The target was the Beta/gamma crystallin 'Greek key' domain-containing protein from Cyprinidae, and the sequence shown may be a single domain of it.

Target: MTQGSSHEVKLFERMEYGGQMMALVEDHPNVMDMSQTNQIFSCKVIGGNWLFFIQSNYKGRMYLIRPGEYTRFTEWGGLSARVVSIKRIINN

Starting 74-residue minibinder: GLKKSNAENMPTNLYNVILLAAEAGKILEFADQLIDQIKEFKEMVKDSPELRKKAKALIKLLKKLIKEAEKAAQ

All structures and effects on binding described here were computed, and none was measured in an experiment.

## Variant 1: position 30

When p.Phe30Trp was made, binding was predicted to be far poorer than for the starting design. Phe30, in binder helix 2, had rested against the hydrophobic target residues Leu51, Phe53 and Met62. With tryptophan there, the binder could not be placed reliably on the target. The larger indole may have been too bulky for this patch, despite being aromatic too. The starting design remained the incumbent, the best design so far and the parent of the next variant.

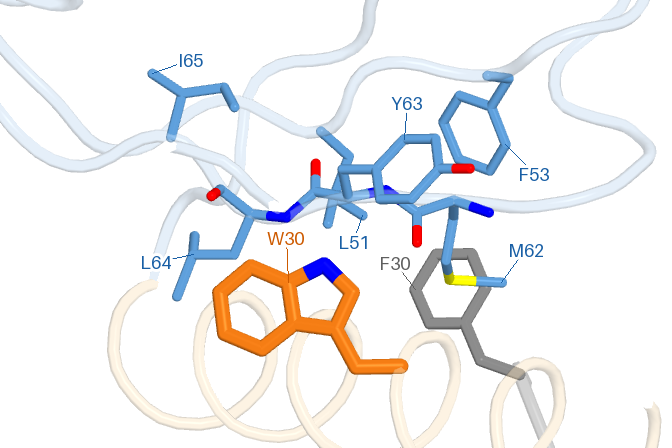
The p.Phe30Trp variant is laid onto the earlier pose, with the old side chain in gray, the new one in orange and target residues, including Leu51, Phe53 and Met62, in blue. Dashes in these pictures mark polar contacts in a single prediction; some don't hold up in repeat predictions, and the text doesn't count them.

## Variant 2: positions 5 and 21

The pair p.Ser5Glu/p.Ala21Leu was worth a look, because it improved predicted binding. Both positions lay in helix 1, and neither serine nor glutamate at position 5 engaged the target consistently. Unlike Ala21, Leu21 just reached target Leu51, Met62 and Ile89. Meanwhile, binder Asn9 and Asn13 lost hydrogen bonds to the backbone of target Thr74 and Leu64, respectively. Extra hydrophobic coverage may have outweighed those losses, but neither substitution was tested alone. Both were carried forward in the new incumbent.

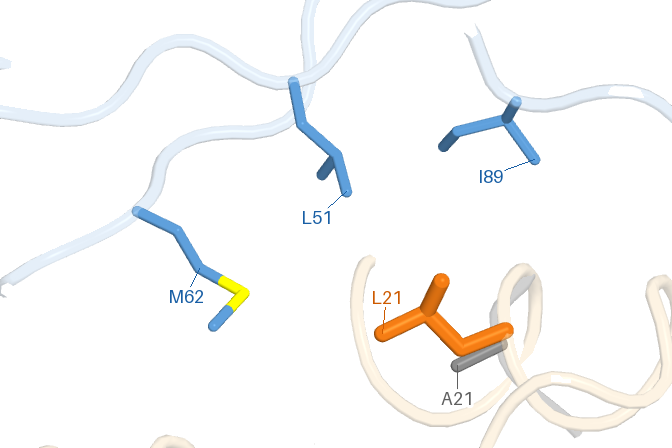
The p.Ala21Leu substitution is shown beside target Leu51, Met62 and Ile89.

## Variant 3: position 20

In the p.Leu20Phe variant, modelled recognition of the target was about equal to the incumbent's. Leucine and phenylalanine at this helix 1 position both lay against target Asn49, Leu64 and Ile89. The ring apparently fitted but found no additional partner, and Leu20 was retained.

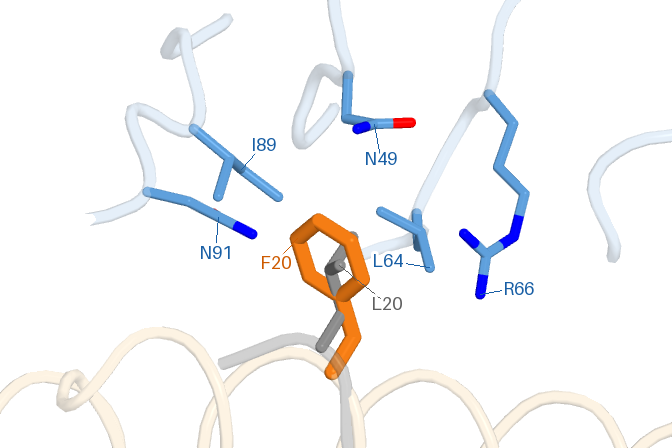
The p.Leu20Phe substitution is shown among target Asn49, Leu64 and Ile89.

## Variant 4: position 37

The substitution p.Gln37Asp probably impaired binding, according to the prediction. Gln37, in helix 2, had leaned on target Arg61 and hydrogen-bonded to the backbone of target Met62. Aspartate did the same, so the contacts did not explain the decline. One possibility was the cost of stripping water from a charged group, which a nearby arginine does not always repay. The incumbent stood.

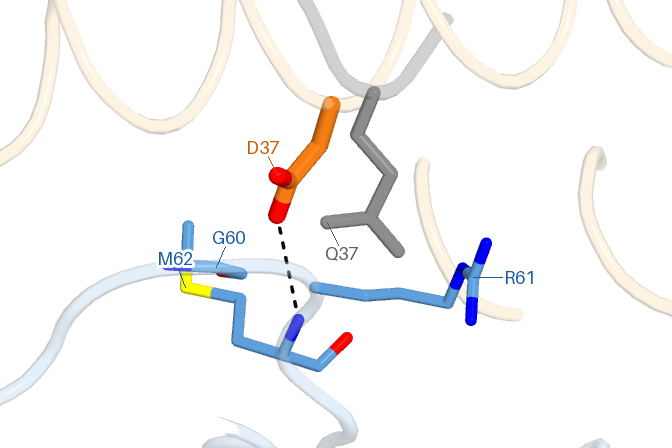
The p.Gln37Asp substitution is shown next to target Gly60, Arg61 and Met62.

## Variant 5: positions 2 and 21

With p.Leu2Ile/p.Leu21Pro in helix 1, binding was expected to be poorer. Position 2 had no lasting contact before or after. The binder adopted a different pose, in which Pro21 met target Gly77 instead of brushing Leu51, Met62 and Ile89 as leucine had. Proline lacks the backbone NH needed for helical hydrogen bonding, so it may have disturbed the helix, although its effect was not isolated. Neither substitution was kept.

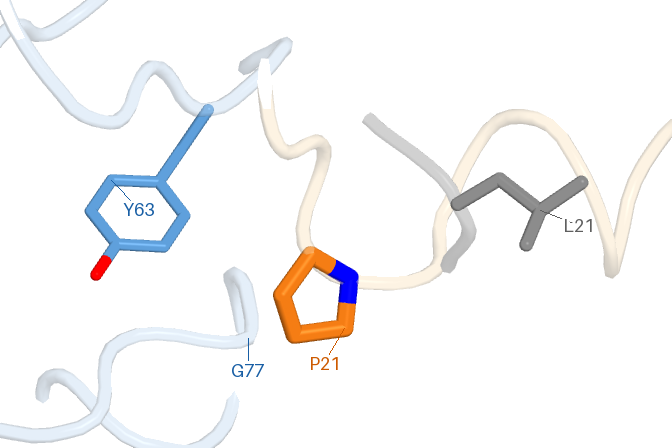
The p.Leu21Pro substitution is shown with target Tyr63 and Gly77, with the old binder laid onto the new pose.

## Variant 6: positions 10, 20 and 21

The combination p.Met10Trp/p.Leu20Asn/p.Leu21Gln deserved attention, because it left predicted binding about where it was. Along helix 1, Met10 had only grazed target Leu79, whereas Trp10 settled against both Tyr63 and Leu79. Binder Asn9 and Asn13 also recovered their hydrogen bonds to the backbone of target Thr74 and Leu64. On the other hand, Asn20 kept target Ile89 but lost Asn49 and Leu64, and Gln21 only skimmed target Leu51 and Ile89. Gains in one part of the helix may have cancelled losses in another. The incumbent was unchanged.

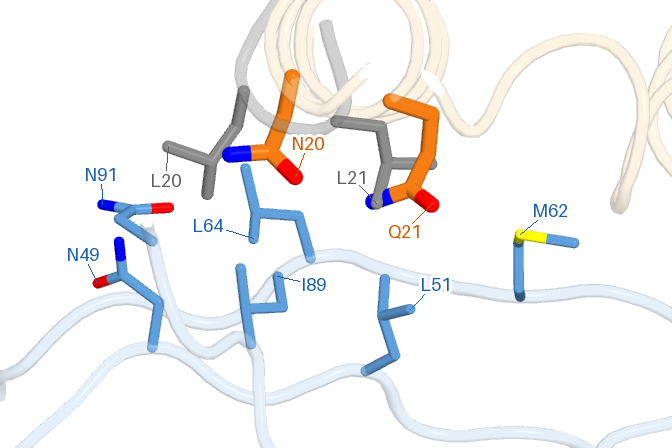
The p.Leu20Asn/p.Leu21Gln substitutions are shown with target Asn49, Leu51, Leu64 and Ile89.

## Variant 7: position 37

In the p.Gln37Lys variant, computed recognition of the target was far poorer than in the incumbent. Glutamine had contacted target Arg61 and the Met62 backbone, but lysine yielded no dependable bound structure. A long, positively charged side chain beside an arginine plausibly caused repulsion or crowding. Gln37 stayed, having now outperformed a residue of either charge.

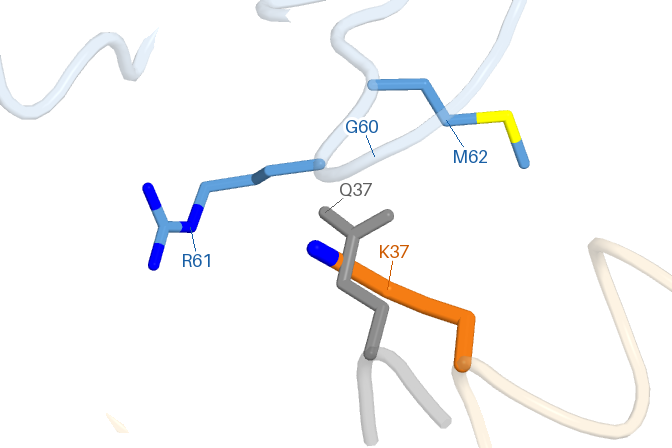
The p.Gln37Lys substitution is shown near target Gly60, Arg61 and Met62.

## Variant 8: position 30

The substitution p.Phe30Val was predicted to impair binding severely. In the incumbent, Phe30 spanned target Leu51, Phe53, Met62 and Lys87, while valine reached only Phe53 and Met62. New contacts elsewhere, including a salt bridge from binder Glu29 to target Lys87, did not compensate. Valine was probably too short to fill the patch, and the earlier tryptophan result suggested that shape mattered more than sheer bulk. Phe30 was retained.

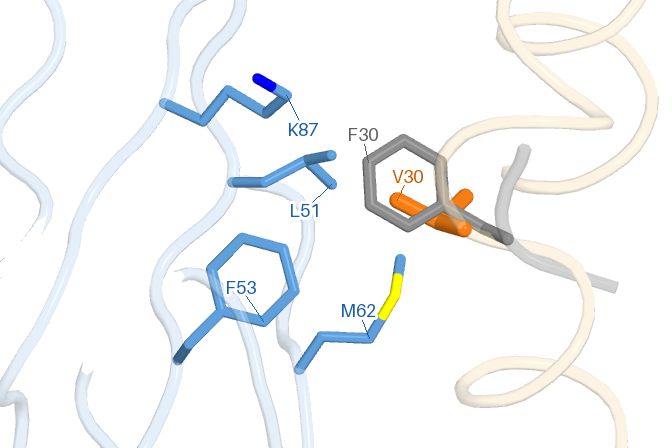
The p.Phe30Val substitution is shown against target Leu51, Phe53, Met62 and Lys87.

## Variant 9: position 37

When p.Gln37Asn was made, binding was predicted to be better. Asparagine kept the neutral amide on a side chain one methylene shorter. It preserved the contact with target Arg61 and the hydrogen bond to the Met62 backbone, while adding a hydrogen bond to the Gly60 backbone and packing against Met62. Elsewhere, binder Leu21 settled onto target Ile89, although binder Phe30 lost touch with target Phe53 and Met62. A compact, uncharged residue seemed to suit this stretch of the target, and the variant became the incumbent.

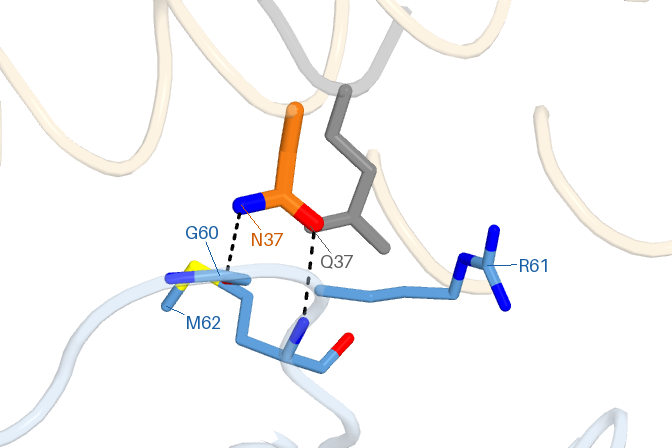
The p.Gln37Asn substitution is shown alongside target Gly60, Arg61 and Met62.

## Variant 10: positions 2, 13 and 30

The set p.Leu2Phe/p.Asn13Tyr/p.Phe30Tyr was worth examining, because it greatly impaired modelled binding. In the incumbent, Leu2 had no regular partner, Asn13 in helix 1 lightly touched target Gly77, and Phe30 lay on target Leu51 and Lys87. No trustworthy complex emerged for the variant. A bulky ring at position 13 or a hydroxyl on the hydrophobic patch at position 30 could have been responsible, but the effects could not be separated. All were discarded.

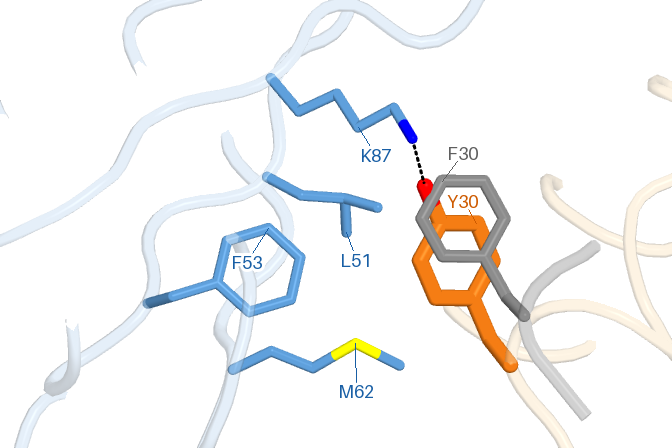
The p.Phe30Tyr substitution is shown with target Leu51, Phe53, Met62 and Lys87.

## Variant 11: positions 30, 33 and 34

In the p.Phe30Leu/p.Gln33Met/p.Leu34Phe variant, predicted recognition fell far below the incumbent's. These helix 2 positions had all faced the target: Phe30 met Leu51 and Lys87, Gln33 hydrogen-bonded to the Tyr58 backbone, and Leu34 rested on Met62. Afterward, the binder's placement was too uncertain to assign contacts. Methionine could not reproduce the amide's hydrogen bonding, and the other substitutions reshaped the hydrophobic face, so any of them might have contributed. The incumbent stood.

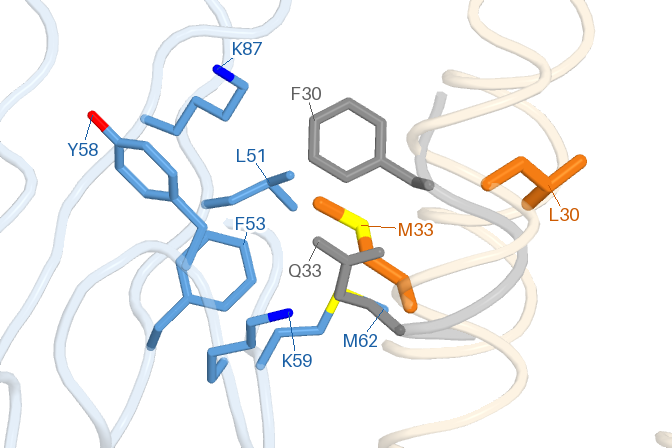
The p.Phe30Leu/p.Gln33Met substitutions are shown near target Leu51, Phe53, Tyr58 and Met62.

## Variant 12: position 30

On its own, p.Phe30Leu probably weakened binding a great deal, judging by the computation. Removing the ring that had lain on target Leu51 and Lys87 again left no credible pose. This substitution was therefore sufficient for a large loss like that of the previous variant, though that did not show its companions to be harmless. Hydrophobicity alone seemed no replacement for a flat phenyl ring, and Phe30 stayed.

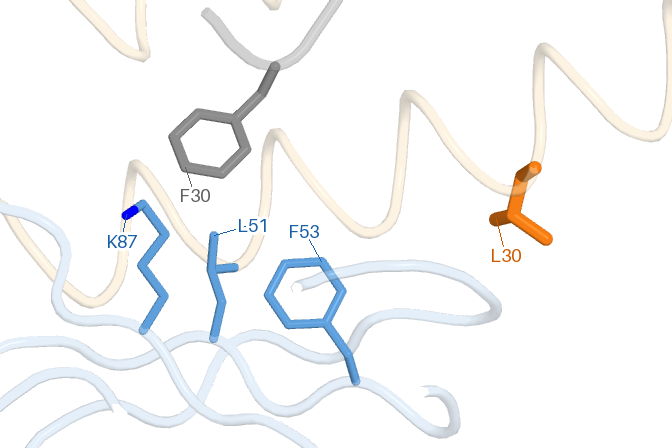
The p.Phe30Leu variant is laid onto the earlier pose beside target Leu51, Phe53 and Lys87.

## Variant 13: position 24

With p.Ala24Gln, binding was expected to be poorer. Ala24, in helix 1, had sat against target Asn91 and shared a main-chain hydrogen bond with target Asn92. Glutamine still engaged both and added a hydrogen bond to Asn91, so the contacts gave no clear reason for the decline. In general, an exposed hydrogen bond may earn little, because water competes for it and a flexible side chain must be held still. Ala24 was retained.

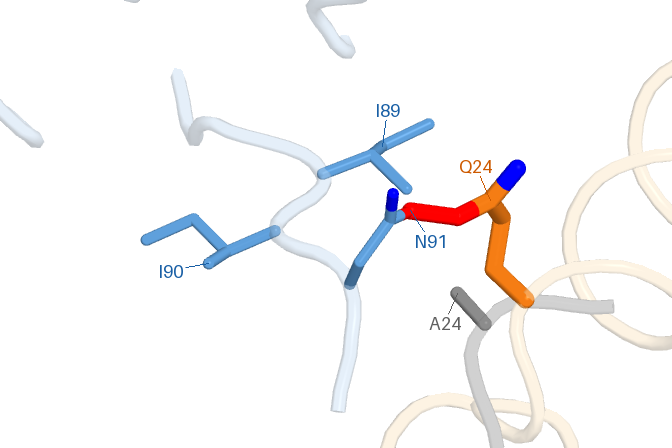
The p.Ala24Gln substitution is shown beside target Ile89, Ile90 and Asn91.

## Variant 14: positions 6, 26 and 37

The combination p.Asn6Val/p.Lys26Leu/p.Asn37Tyr merited a look, because it impaired predicted binding. In helix 1, Val6 added target Thr74 and Gly77 to the Leu79 contact that asparagine had made. In helix 2, Leu26 gave up lysine's hydrogen bond to target Asn92, and Tyr37 kept target Arg61 but lost the hydrogen bonds to the Gly60 and Met62 backbone. Binder Leu21 also left target Ile89, and binder Phe30 traded target Leu51 for Phe53. Tyrosine may have been too large for its site, but the blame could not be assigned to it alone. None of the substitutions was kept.

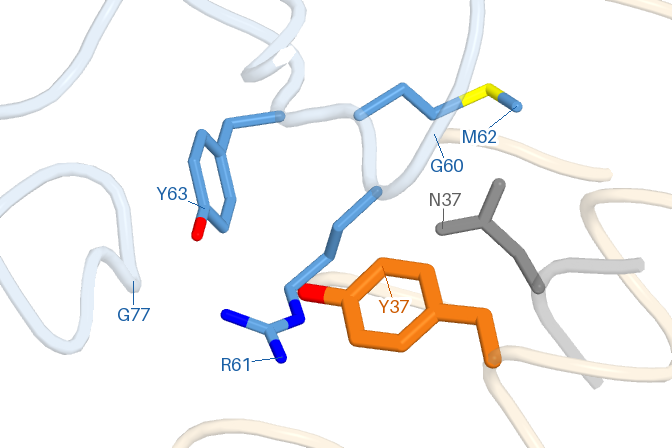
The p.Asn37Tyr substitution is shown with target Gly60, Arg61, Met62 and Tyr63.

## Variant 15: position 37

In the p.Asn37Gly variant, modelled recognition was improved over the incumbent. Glycine surrendered asparagine's hydrogen bonds to the target backbone and only brushed Gly60 and Arg61, so the local contacts did not explain the gain. Farther away, binder Asn6 left target Leu79, met Gly77 and formed hydrogen bonds to the backbone of Thr74 and Gly78. Binder Leu20 and Ala24 lost their packing against target Asn49 and Asn91, respectively. Removing the side chain may have let the binder seat itself more comfortably, despite glycine's usual cost in a helix. Gly37 was carried forward.

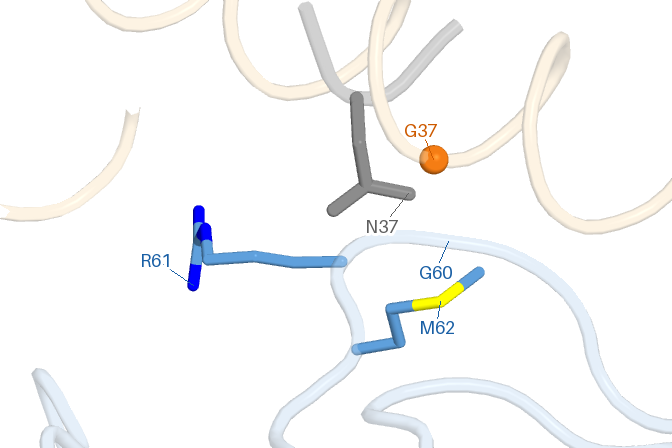
The p.Asn37Gly substitution is shown next to target Gly60, Arg61 and Met62.

## Variant 16: positions 33 and 37

The pair p.Gln33Val/p.Gly37Glu was predicted to impair binding sharply. Gln33 had lain against target Phe53 and Tyr58, whereas Val33 met Lys59 and Met62. Glu37 pressed on target Gly60 and Arg61, forming a salt bridge with the arginine and a hydrogen bond to its backbone. However, the pose shifted, and binder Asn6 lost its hold on target Thr74, Gly77 and Gly78. Attractive local contacts may thus have come at the expense of the overall fit, with either substitution a possible cause. The incumbent was unchanged.

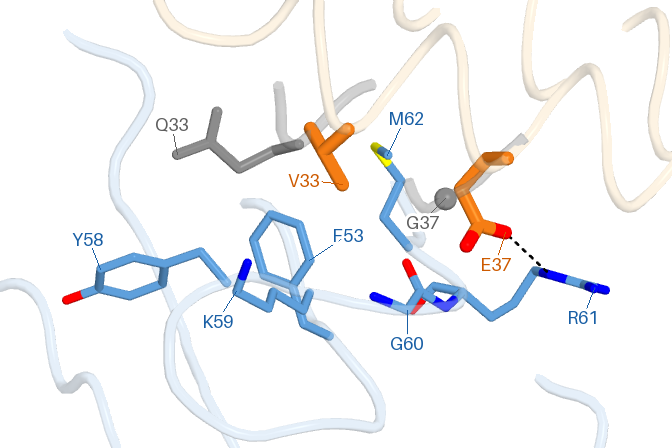
The p.Gln33Val/p.Gly37Glu substitutions are shown with target Phe53 and Tyr58 through Met62.

## Variant 17: positions 17, 21 and 36

When p.Val17Ile/p.Leu21Arg/p.Asp36Thr was made, computed binding was far poorer. In helix 1, Val17 had contacted target Leu64 and Leu21 had contacted target Ile89, while Asp36 in helix 2 had hydrogen-bonded to the backbone of target Gly60. The variant gave no reliable bound arrangement. Placing a charged arginine at a hydrophobic contact was a plausible cause, as were extra bulk at position 17 and the change at position 36. All were set aside.

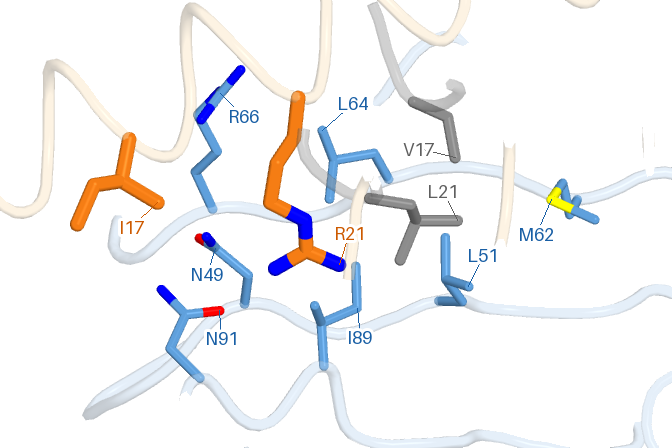
The p.Val17Ile/p.Leu21Arg substitutions are shown near target Leu51, Met62, Leu64 and Ile89, with the variant laid onto the earlier pose.

## Variant 18: positions 6, 17 and 65

The set p.Asn6Leu/p.Val17Ala/p.Leu65Lys was worth examining, because it improved predicted binding. Leu6 lost asparagine's hydrogen bonds to the target backbone but nestled against Thr74 and Gly77. The smaller Ala17 still touched target Leu64, and binder position 65, in helix 3, had no persistent target contact in either form. The pose shifted, and binder Glu5 gained a salt bridge to target Arg72 and a hydrogen bond to Thr74, while also nearing the like-charged Glu75. Some contacts were lost, including that of binder Met10 with target Tyr63. A better seating of helix 1 may have explained the gain, though no single substitution could be credited. All were carried forward.

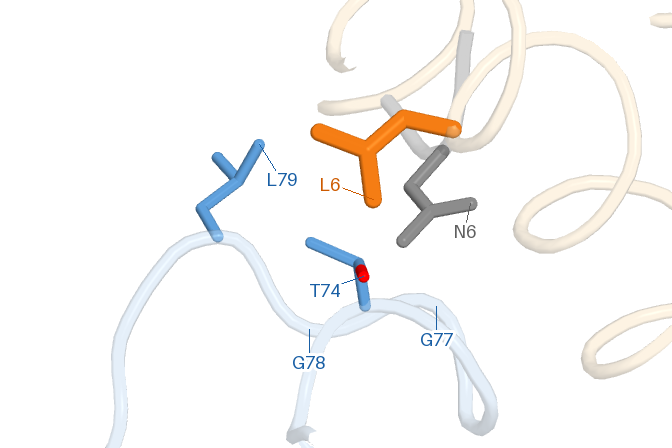
The p.Asn6Leu substitution is shown beside target Thr74, Gly77, Gly78 and Leu79.

## What the target wanted from a binder

Variant 18 was the best design overall, with predicted binding far better than that of the start and a confidently modelled interface. Relative to the start, it carried p.Ser5Glu/p.Asn6Leu/p.Val17Ala/p.Ala21Leu/p.Gln37Gly/p.Leu65Lys.

Final design: GLKKELAENMPTNLYNAILLLAEAGKILEFADQLIDGIKEFKEMVKDSPELRKKAKALIKLLKKKIKEAEKAAQ

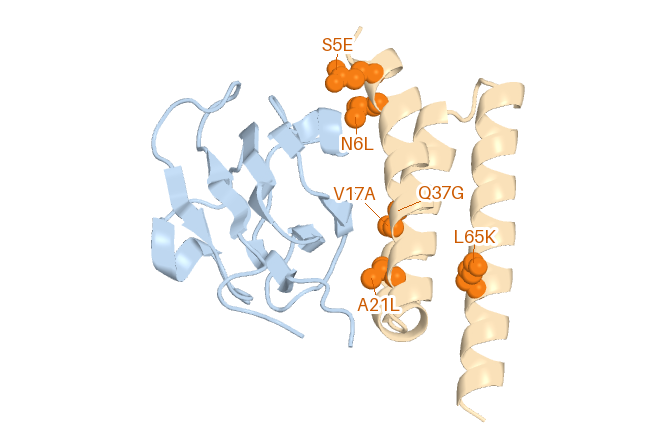
The whole final complex is shown with the target in pale blue, the binder in pale orange and the side chains that differ from the start as orange spheres.

In helix 2, the predictions most clearly favored phenylalanine at binder position 30, lying across target Leu51, Phe53, Met62 and Lys87. At position 37 they favored a small, uncharged residue, with glycine ahead of asparagine and asparagine ahead of glutamine. In the final model, binder Gln33 hydrogen-bonded to the backbone of target Tyr58, Leu34 covered target Met62, and Glu40 formed a salt bridge with target Arg61, although none of these was varied alone.

In helix 1, the favored design set nonpolar residues at positions 17, 20 and 21 against the surface around target Leu64 and Ile89, and position 20 accepted leucine or phenylalanine about equally. Binder Leu2, Leu6 and Met10 covered the region of target Thr74, Gly77 and Leu79. The amides of binder Asn9 and Asn13 bonded to the target backbone, and Glu5 paired with target Arg72. Most of these preferences were less certain, because they rested on modelled contacts and combined substitutions.

The predictions argued against tryptophan, valine or leucine at binder position 30, aspartate or lysine at position 37, and glutamine at position 24. More tentatively, since they were tried only in combination, they disfavored tyrosine or glutamate at position 37 and proline or arginine at position 21. Overall, they appeared to favor a close fit of both helices over an extra hydrogen bond or salt bridge at any one site.